# Binder edits against a cytochrome b5 domain protein

The target is a cytochrome b5 heme-binding domain-containing protein from Symbiodiniaceae.

Target sequence: MGWFQRARESLFSVTGISTVCLFAASWFLATDLIRDYLAAKRASARRALEDQMRVQPRVWSAHELAPFDGSDPSKPILIGVDGEVFNVWRGRDFYGSNGPYGMFAGKDATRYFAKQVVTLEEDDGKDLTEEEKDNMKSWKEFLRYKYDFAGTLA

Starting binder: SPPFPSPKEMDEMMKEHERRKENLEVFEMMTKIYEAVAKKAESGSEDLKLLAEIIKLHTITFKILVL

Predicted complex (target, then binder):
Amino acid sequence: MGWFQRARESLFSVTGISTVCLFAASWFLATDLIRDYLAAKRASARRALEDQMRVQPRVWSAHELAPFDGSDPSKPILIGVDGEVFNVWRGRDFYGSNGPYGMFAGKDATRYFAKQVVTLEEDDGKDLTEEEKDNMKSWKEFLRYKYDFAGTLA
Amino acid sequence: SPPFPSPKEMDEMMKEHERRKENLEVFEMMTKIYEAVAKKAESGSEDLKLLAEIIKLHTITFKILVL
């Protein structure tokens, strides 16, 4: 009980109001400085990792994509869509082994994106409809916008 | 498994995910800094001890409101 009343009385004094204002100002200023610091540190670390994860564009078979499924953190993550391959390592929180869309990594994921499904257990294997082709192409353009081109599928 | 997003929804999810990660990193560093300040103030004058308790309360309250 005593600390509550002492805290209340100090907070509403001239000294208390000044202290709370300075703390609030220091919090916002420190937040901005720390955000800038972390951004610079992240950019430096990211550049080094991106150089390590860079893939020269080439022609891939579907089998050759398998090692790039996010299971090896020292390797890039590759996804095939509509005959093109993309390095999605920058999206590894989503496409990596523990990510919600890790099932797409290391394979030709065309039918996943075309059918907009996370599993192909009920896939009938029939030719894609025009709507499914449009879905697939929309996703290919998104991946091309977001990620580095890693080549084509044979 | 998660629902299948549109490309626009995926982009928004990725941006929000990165924003939350950045905010958490900032909060963790701010917490460490202000906890160090509070620890030093605990051995100081009565006014510094009050500041230390204000910092501790704010840190707890902010954690509850942000998380």

All structures and binding effects here, however plausible, are predictions rather than measurements.

## The helical face and the aromatic patch

Round 1. What does I33V+Y34I do to the starting binder?

Result: Predicted binding is essentially unchanged. In the binder's first helix, Y34 rests against target F23 and W27 and hydrogen-bonds to S26 and the W27 backbone. Isoleucine keeps only the W27 packing, and position 33 loses a marginal contact. Those hydrogen bonds appear dispensable. The starting binder remains the parent sequence.

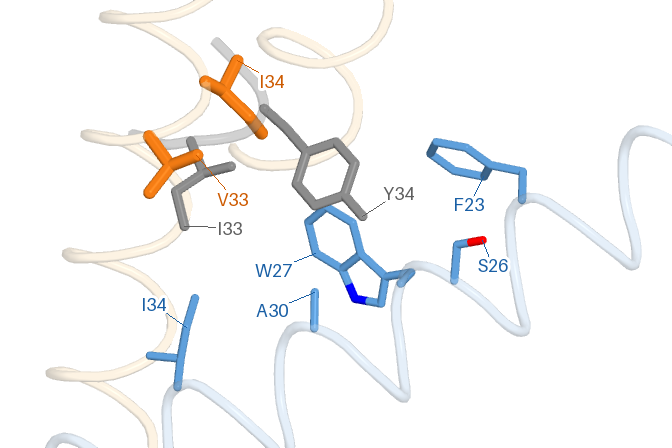
I33V+Y34I near target F23, S26 and W27, with old side chains gray, new ones orange and target residues blue. The close-ups each come from a single predicted structure, whose polar contacts are dashed; some don't hold up in repeat predictions, and the text doesn't count them.

Round 2. How does H58F, in the second helix, fare?

Result: It performs about equally in silico and is not kept. Both rings lie against target F23 and W27, so phenylalanine reaches no new partner.

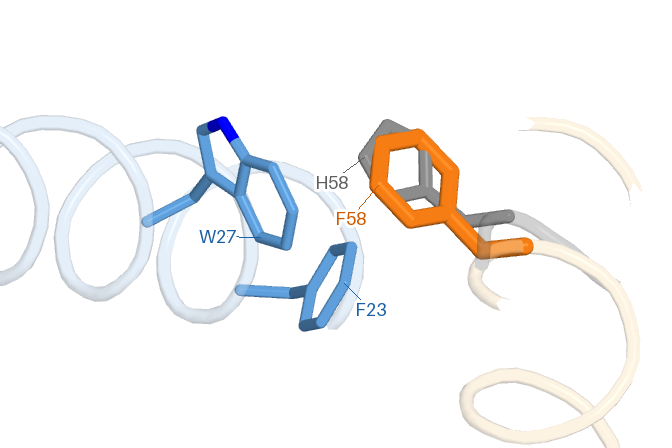
H58F beside target F23 and W27.

Round 3. What follows from P7K+M14I, early in the first helix?

Result: The modelled interaction holds steady, and the parent sequence stays. K7 retains proline's packing on target W139 and F142 and adds a hydrogen bond to S138. The shorter I14 keeps target F94 but loses Y95, so gains and losses may cancel.

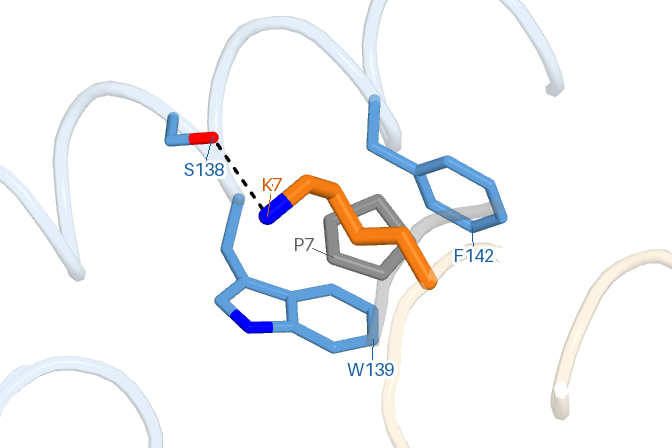
P7K with target S138, W139 and F142.

Round 4. What happens with M13I+E25P, both in the first helix?

Result: The pair is predicted to bind better and becomes the parent sequence. I13 meets target F94 as methionine does, while P25 gives up a salt bridge to target R42. Elsewhere, binder E22, I33 and L50 pick up target A39, W27 and V20, respectively. The helices may settle differently, but neither edit can be credited alone.

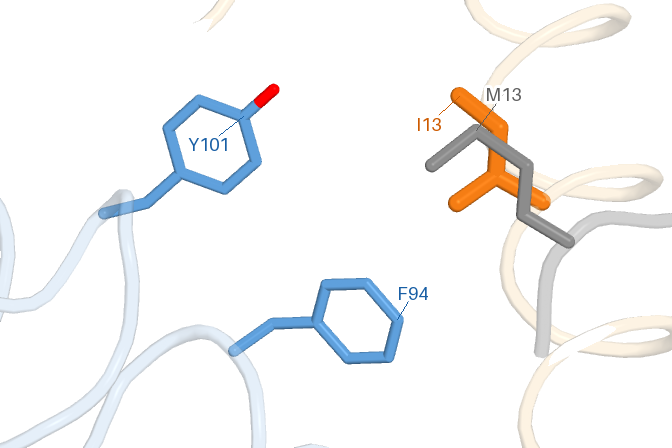
M13I near target F94 and Y101.

Round 5. How does this parent sequence respond to S45N+H58F?

Result: The modelled interaction gets stronger, and both edits are carried forward. Loop position 45 has no lasting target contact either way. H58 here hydrogen-bonds to target W27 and packs against W27, F28 and T31, whereas F58 lies among F23, A24, W27 and F28. A nonpolar ring plausibly suits that surface, but H58F alone is neutral in round 2, so S45N or the changed background may matter.

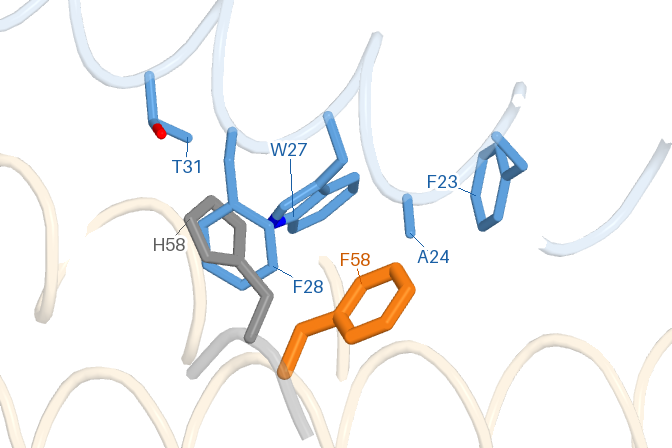
H58F among target F23, A24, W27, F28 and T31.

## The N-terminal loop and first helix

Round 6. What is the effect of F4Y in the binder's N-terminal loop?

Result: The edit is expected to hurt and is dropped. F4 nestles among target F104, F113, Q116, V117 and W139. Tyrosine keeps these, adds V118 and hydrogen-bonds to the Y112 backbone. Burying a hydroxyl in this largely nonpolar pocket may cost more than the bond repays.

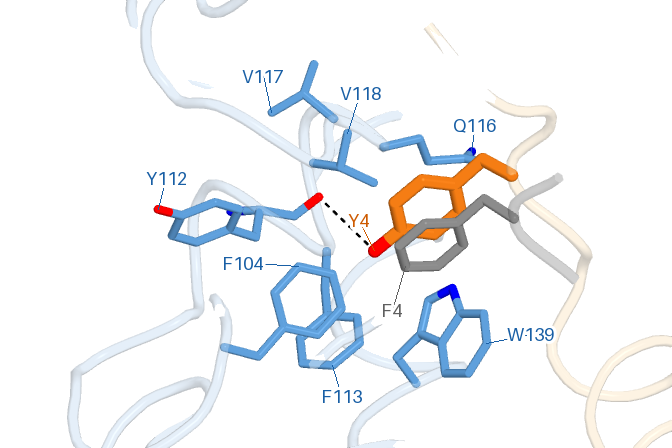
F4Y among target F104, Y112, F113, V117 and W139.

Round 7. How does S6Y+P7V, where the loop meets the helix, compare?

Result: It underperforms badly in silico and is discarded. Beforehand, S6 grazes target W139 and P7 sits against S138, W139 and F142. Afterwards, the binder cannot be placed reliably. Serine often caps a helix, so its loss might disturb this junction, but the two edits cannot be separated.

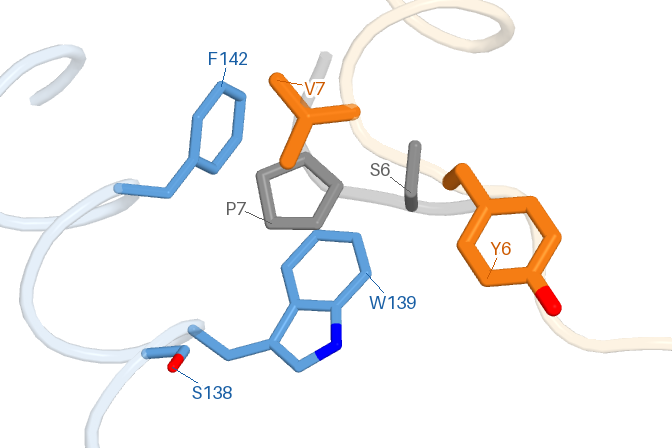
S6Y+P7V near target S138, W139 and F142.

Round 8. What does M14E do?

Result: Predicted binding stays level, and M14 remains. Glutamate preserves the packing on target F94 and adds hydrogen bonds to Y95 and Y147 and a salt bridge to K146. These may only just compensate for removing water from its charge.

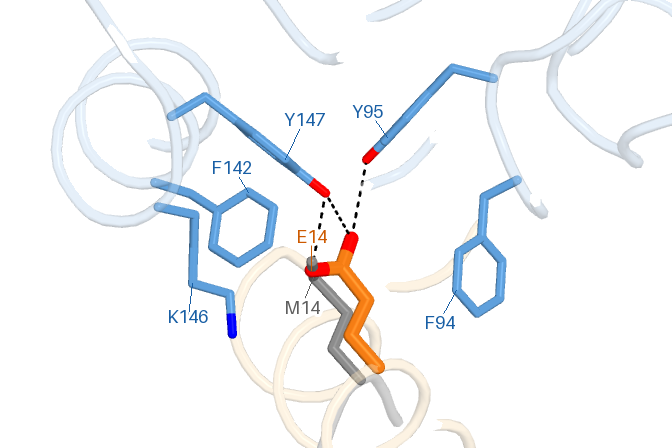
M14E with target F94, Y95, K146 and Y147.

Round 9. What about E22Q, midway along the first helix?

Result: This variant is predicted to bind worse and is set aside. E22 touches target A39, and Q22 touches both A39 and R35. The lost negative charge probably matters near target R35 and R42, even though E22 forms no salt bridge in this parent sequence.

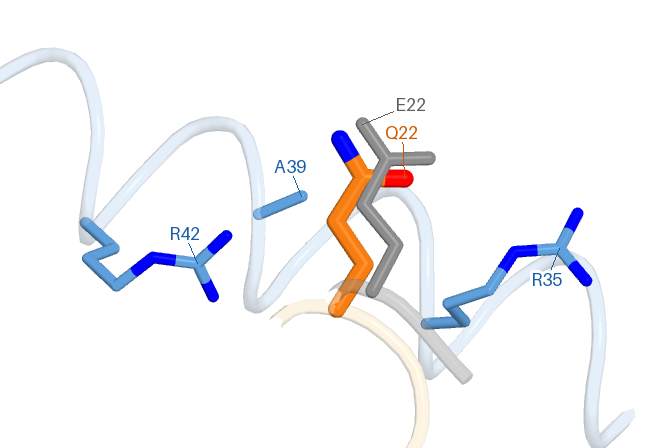
E22Q near target R35, A39 and R42.

Round 10. How does M10I affect the complex?

Result: It is predicted to destabilize the complex severely, so M10 stays. Both side chains contact target Y101, W139 and F142, which leaves the drop unexplained by contacts alone. Flexible methionine may fit between these rings in a way that β-branched isoleucine cannot.

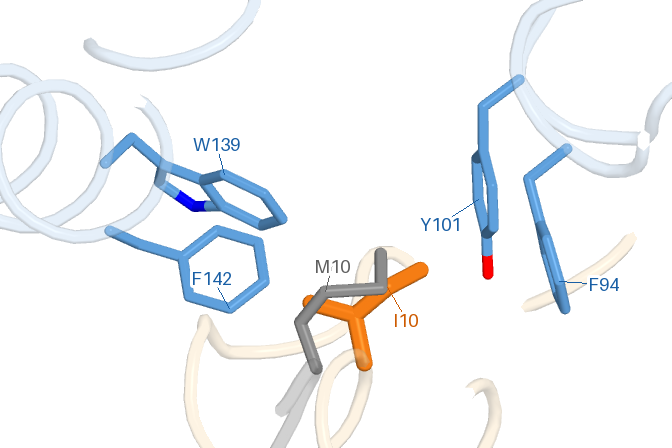
M10I among target Y101, W139 and F142.

Round 11. What comes of E22L+I33A?

Result: The pair underperforms in silico and is not retained. Like glutamine, L22 adds target R35 to its A39 contact but carries no charge. A33 gives up isoleucine's packing on target W27. Either loss could contribute.

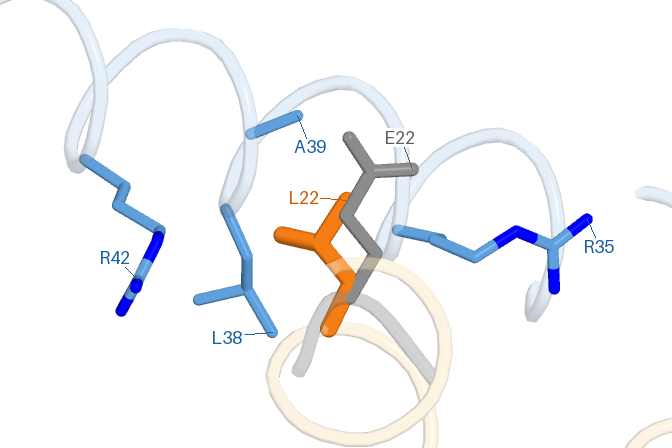
E22L near target R35, A39 and R42.

Round 12. What happens when P25E restores the starting residue?

Result: The edit is expected to help and joins the parent sequence. P25 only brushes target L38, whereas E25 forms a salt bridge with R42. Binder E22 now pairs with that arginine too, and binder N23 regains a hydrogen bond to target R35. Charge pairing and a more regular helix are likely reasons, which hints that round 4 gains despite its proline.

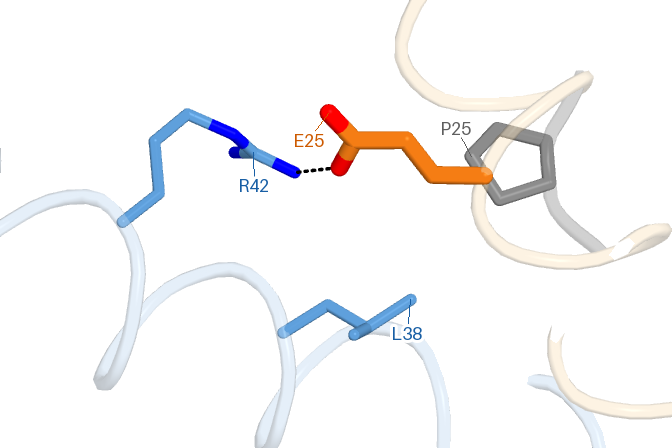
P25E beside target L38 and R42.

## Contacts across both helices and the loop

Round 13. How does E18Y+L57I fare?

Result: The modelled interaction is about as strong as before, and neither edit is kept. E18 only skims target R42 and R46, while Y18 lies on D93 and F94 and hydrogen-bonds to the R90 backbone. Position 57 touches target F23 either way. The added contacts bring no evident benefit.

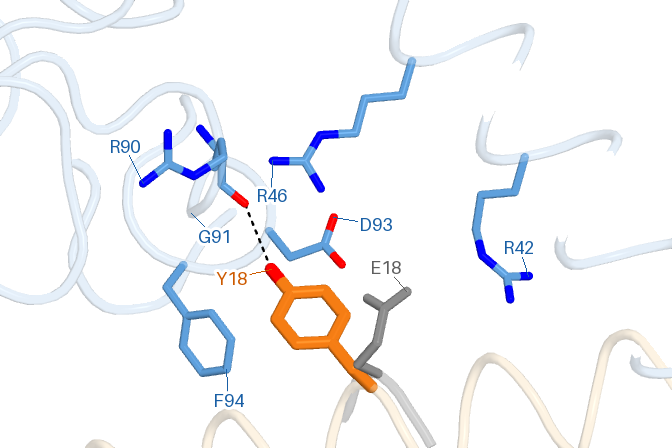
E18Y near target R42, R90, D93 and F94.

Round 14. What does S1F+P3A do at the N-terminus?

Result: It matches the parent sequence in silico and is not adopted. S1 grazes target V118, and F1 finds no stable partner. P3 makes a backbone hydrogen bond to target Y101, while A3 only brushes Y101 and V118. The tip seems to contribute little.

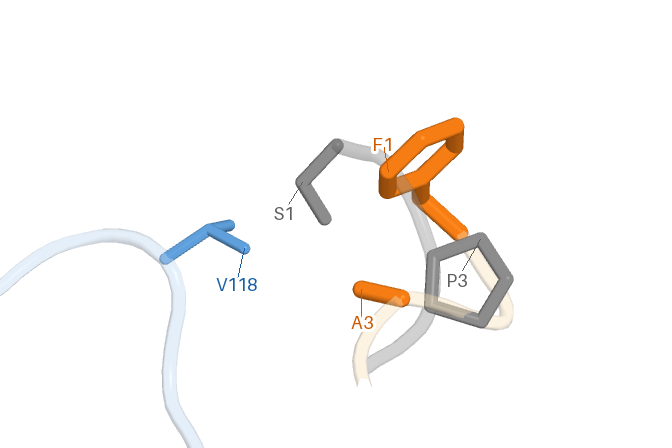
S1F+P3A near target V118.

Round 15. What is the effect of K56L+F58Y in the second helix?

Result: The pair is expected neither to help nor to hurt, so the parent sequence stands. Position 56 stays clear of the target. Y58 keeps phenylalanine's contacts with target F23, S26, W27 and A30 and adds a hydrogen bond to S26. This site appears to tolerate a hydroxyl.

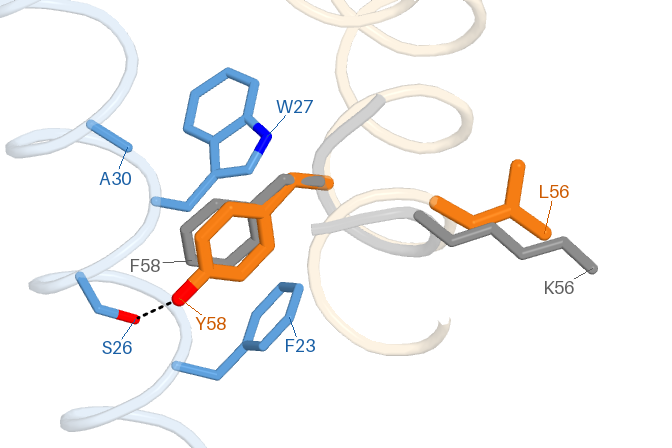
K56L+F58Y, shown with target F23, S26, W27 and A30.

Round 16. How does M10Q compare?

Result: The modelled interaction gets much weaker, and the edit is dropped. Glutamine keeps target W139 but loses Y101 and F142, instead touching F94 and hydrogen-bonding to Y95. Together with M10I, this suggests that the site needs both methionine's shape and its nonpolar character.

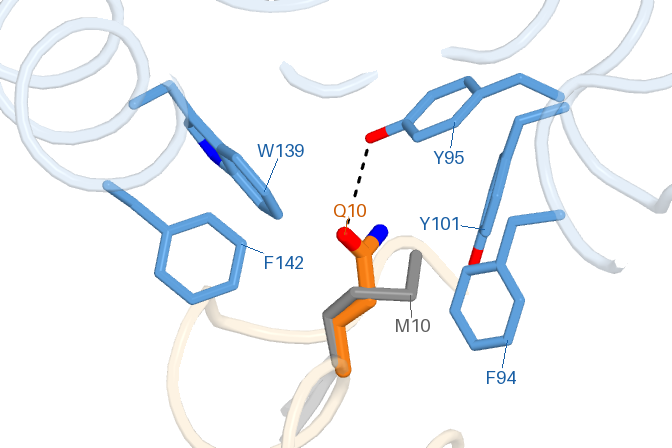
M10Q among target F94, Y95, Y101, W139 and F142.

## What this target wants

The best design, from round 12, carries M13I+S45N+H58F and is predicted to bind far better than the start, with a confidently modelled interface.

Final binder: SPPFPSPKEMDEIMKEHERRKENLEVFEMMTKIYEAVAKKAESGNEDLKLLAEIIKLFTITFKILVL

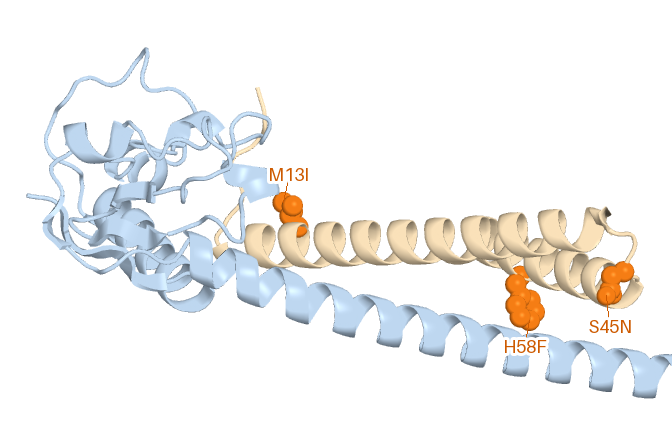
The whole final complex, with the target pale blue, the binder pale orange and side chains that differ from the start as orange spheres.

The predictions favor nonpolar anchors in the target's aromatic patch: binder F4 against F104, F113 and W139, and binder M10 between Y101, W139 and F142. Binder I13 and M14 cover target F94, although position 14 also accepts glutamate.

Along the first helix, they favor glutamates at binder positions 22 and 25, facing target R42. Binder K21 and D11 also pair with target D93 and K146, respectively, though neither is tested by an edit. On the second helix, phenylalanine or tyrosine at 58 suits target F23 and W27.

The predictions argue against a hydroxyl at 4, a branched or polar replacement at 10, S6Y+P7V together, a neutral residue at 22 and proline at 25. Extra hydrogen bonds alone do not reliably improve predicted binding.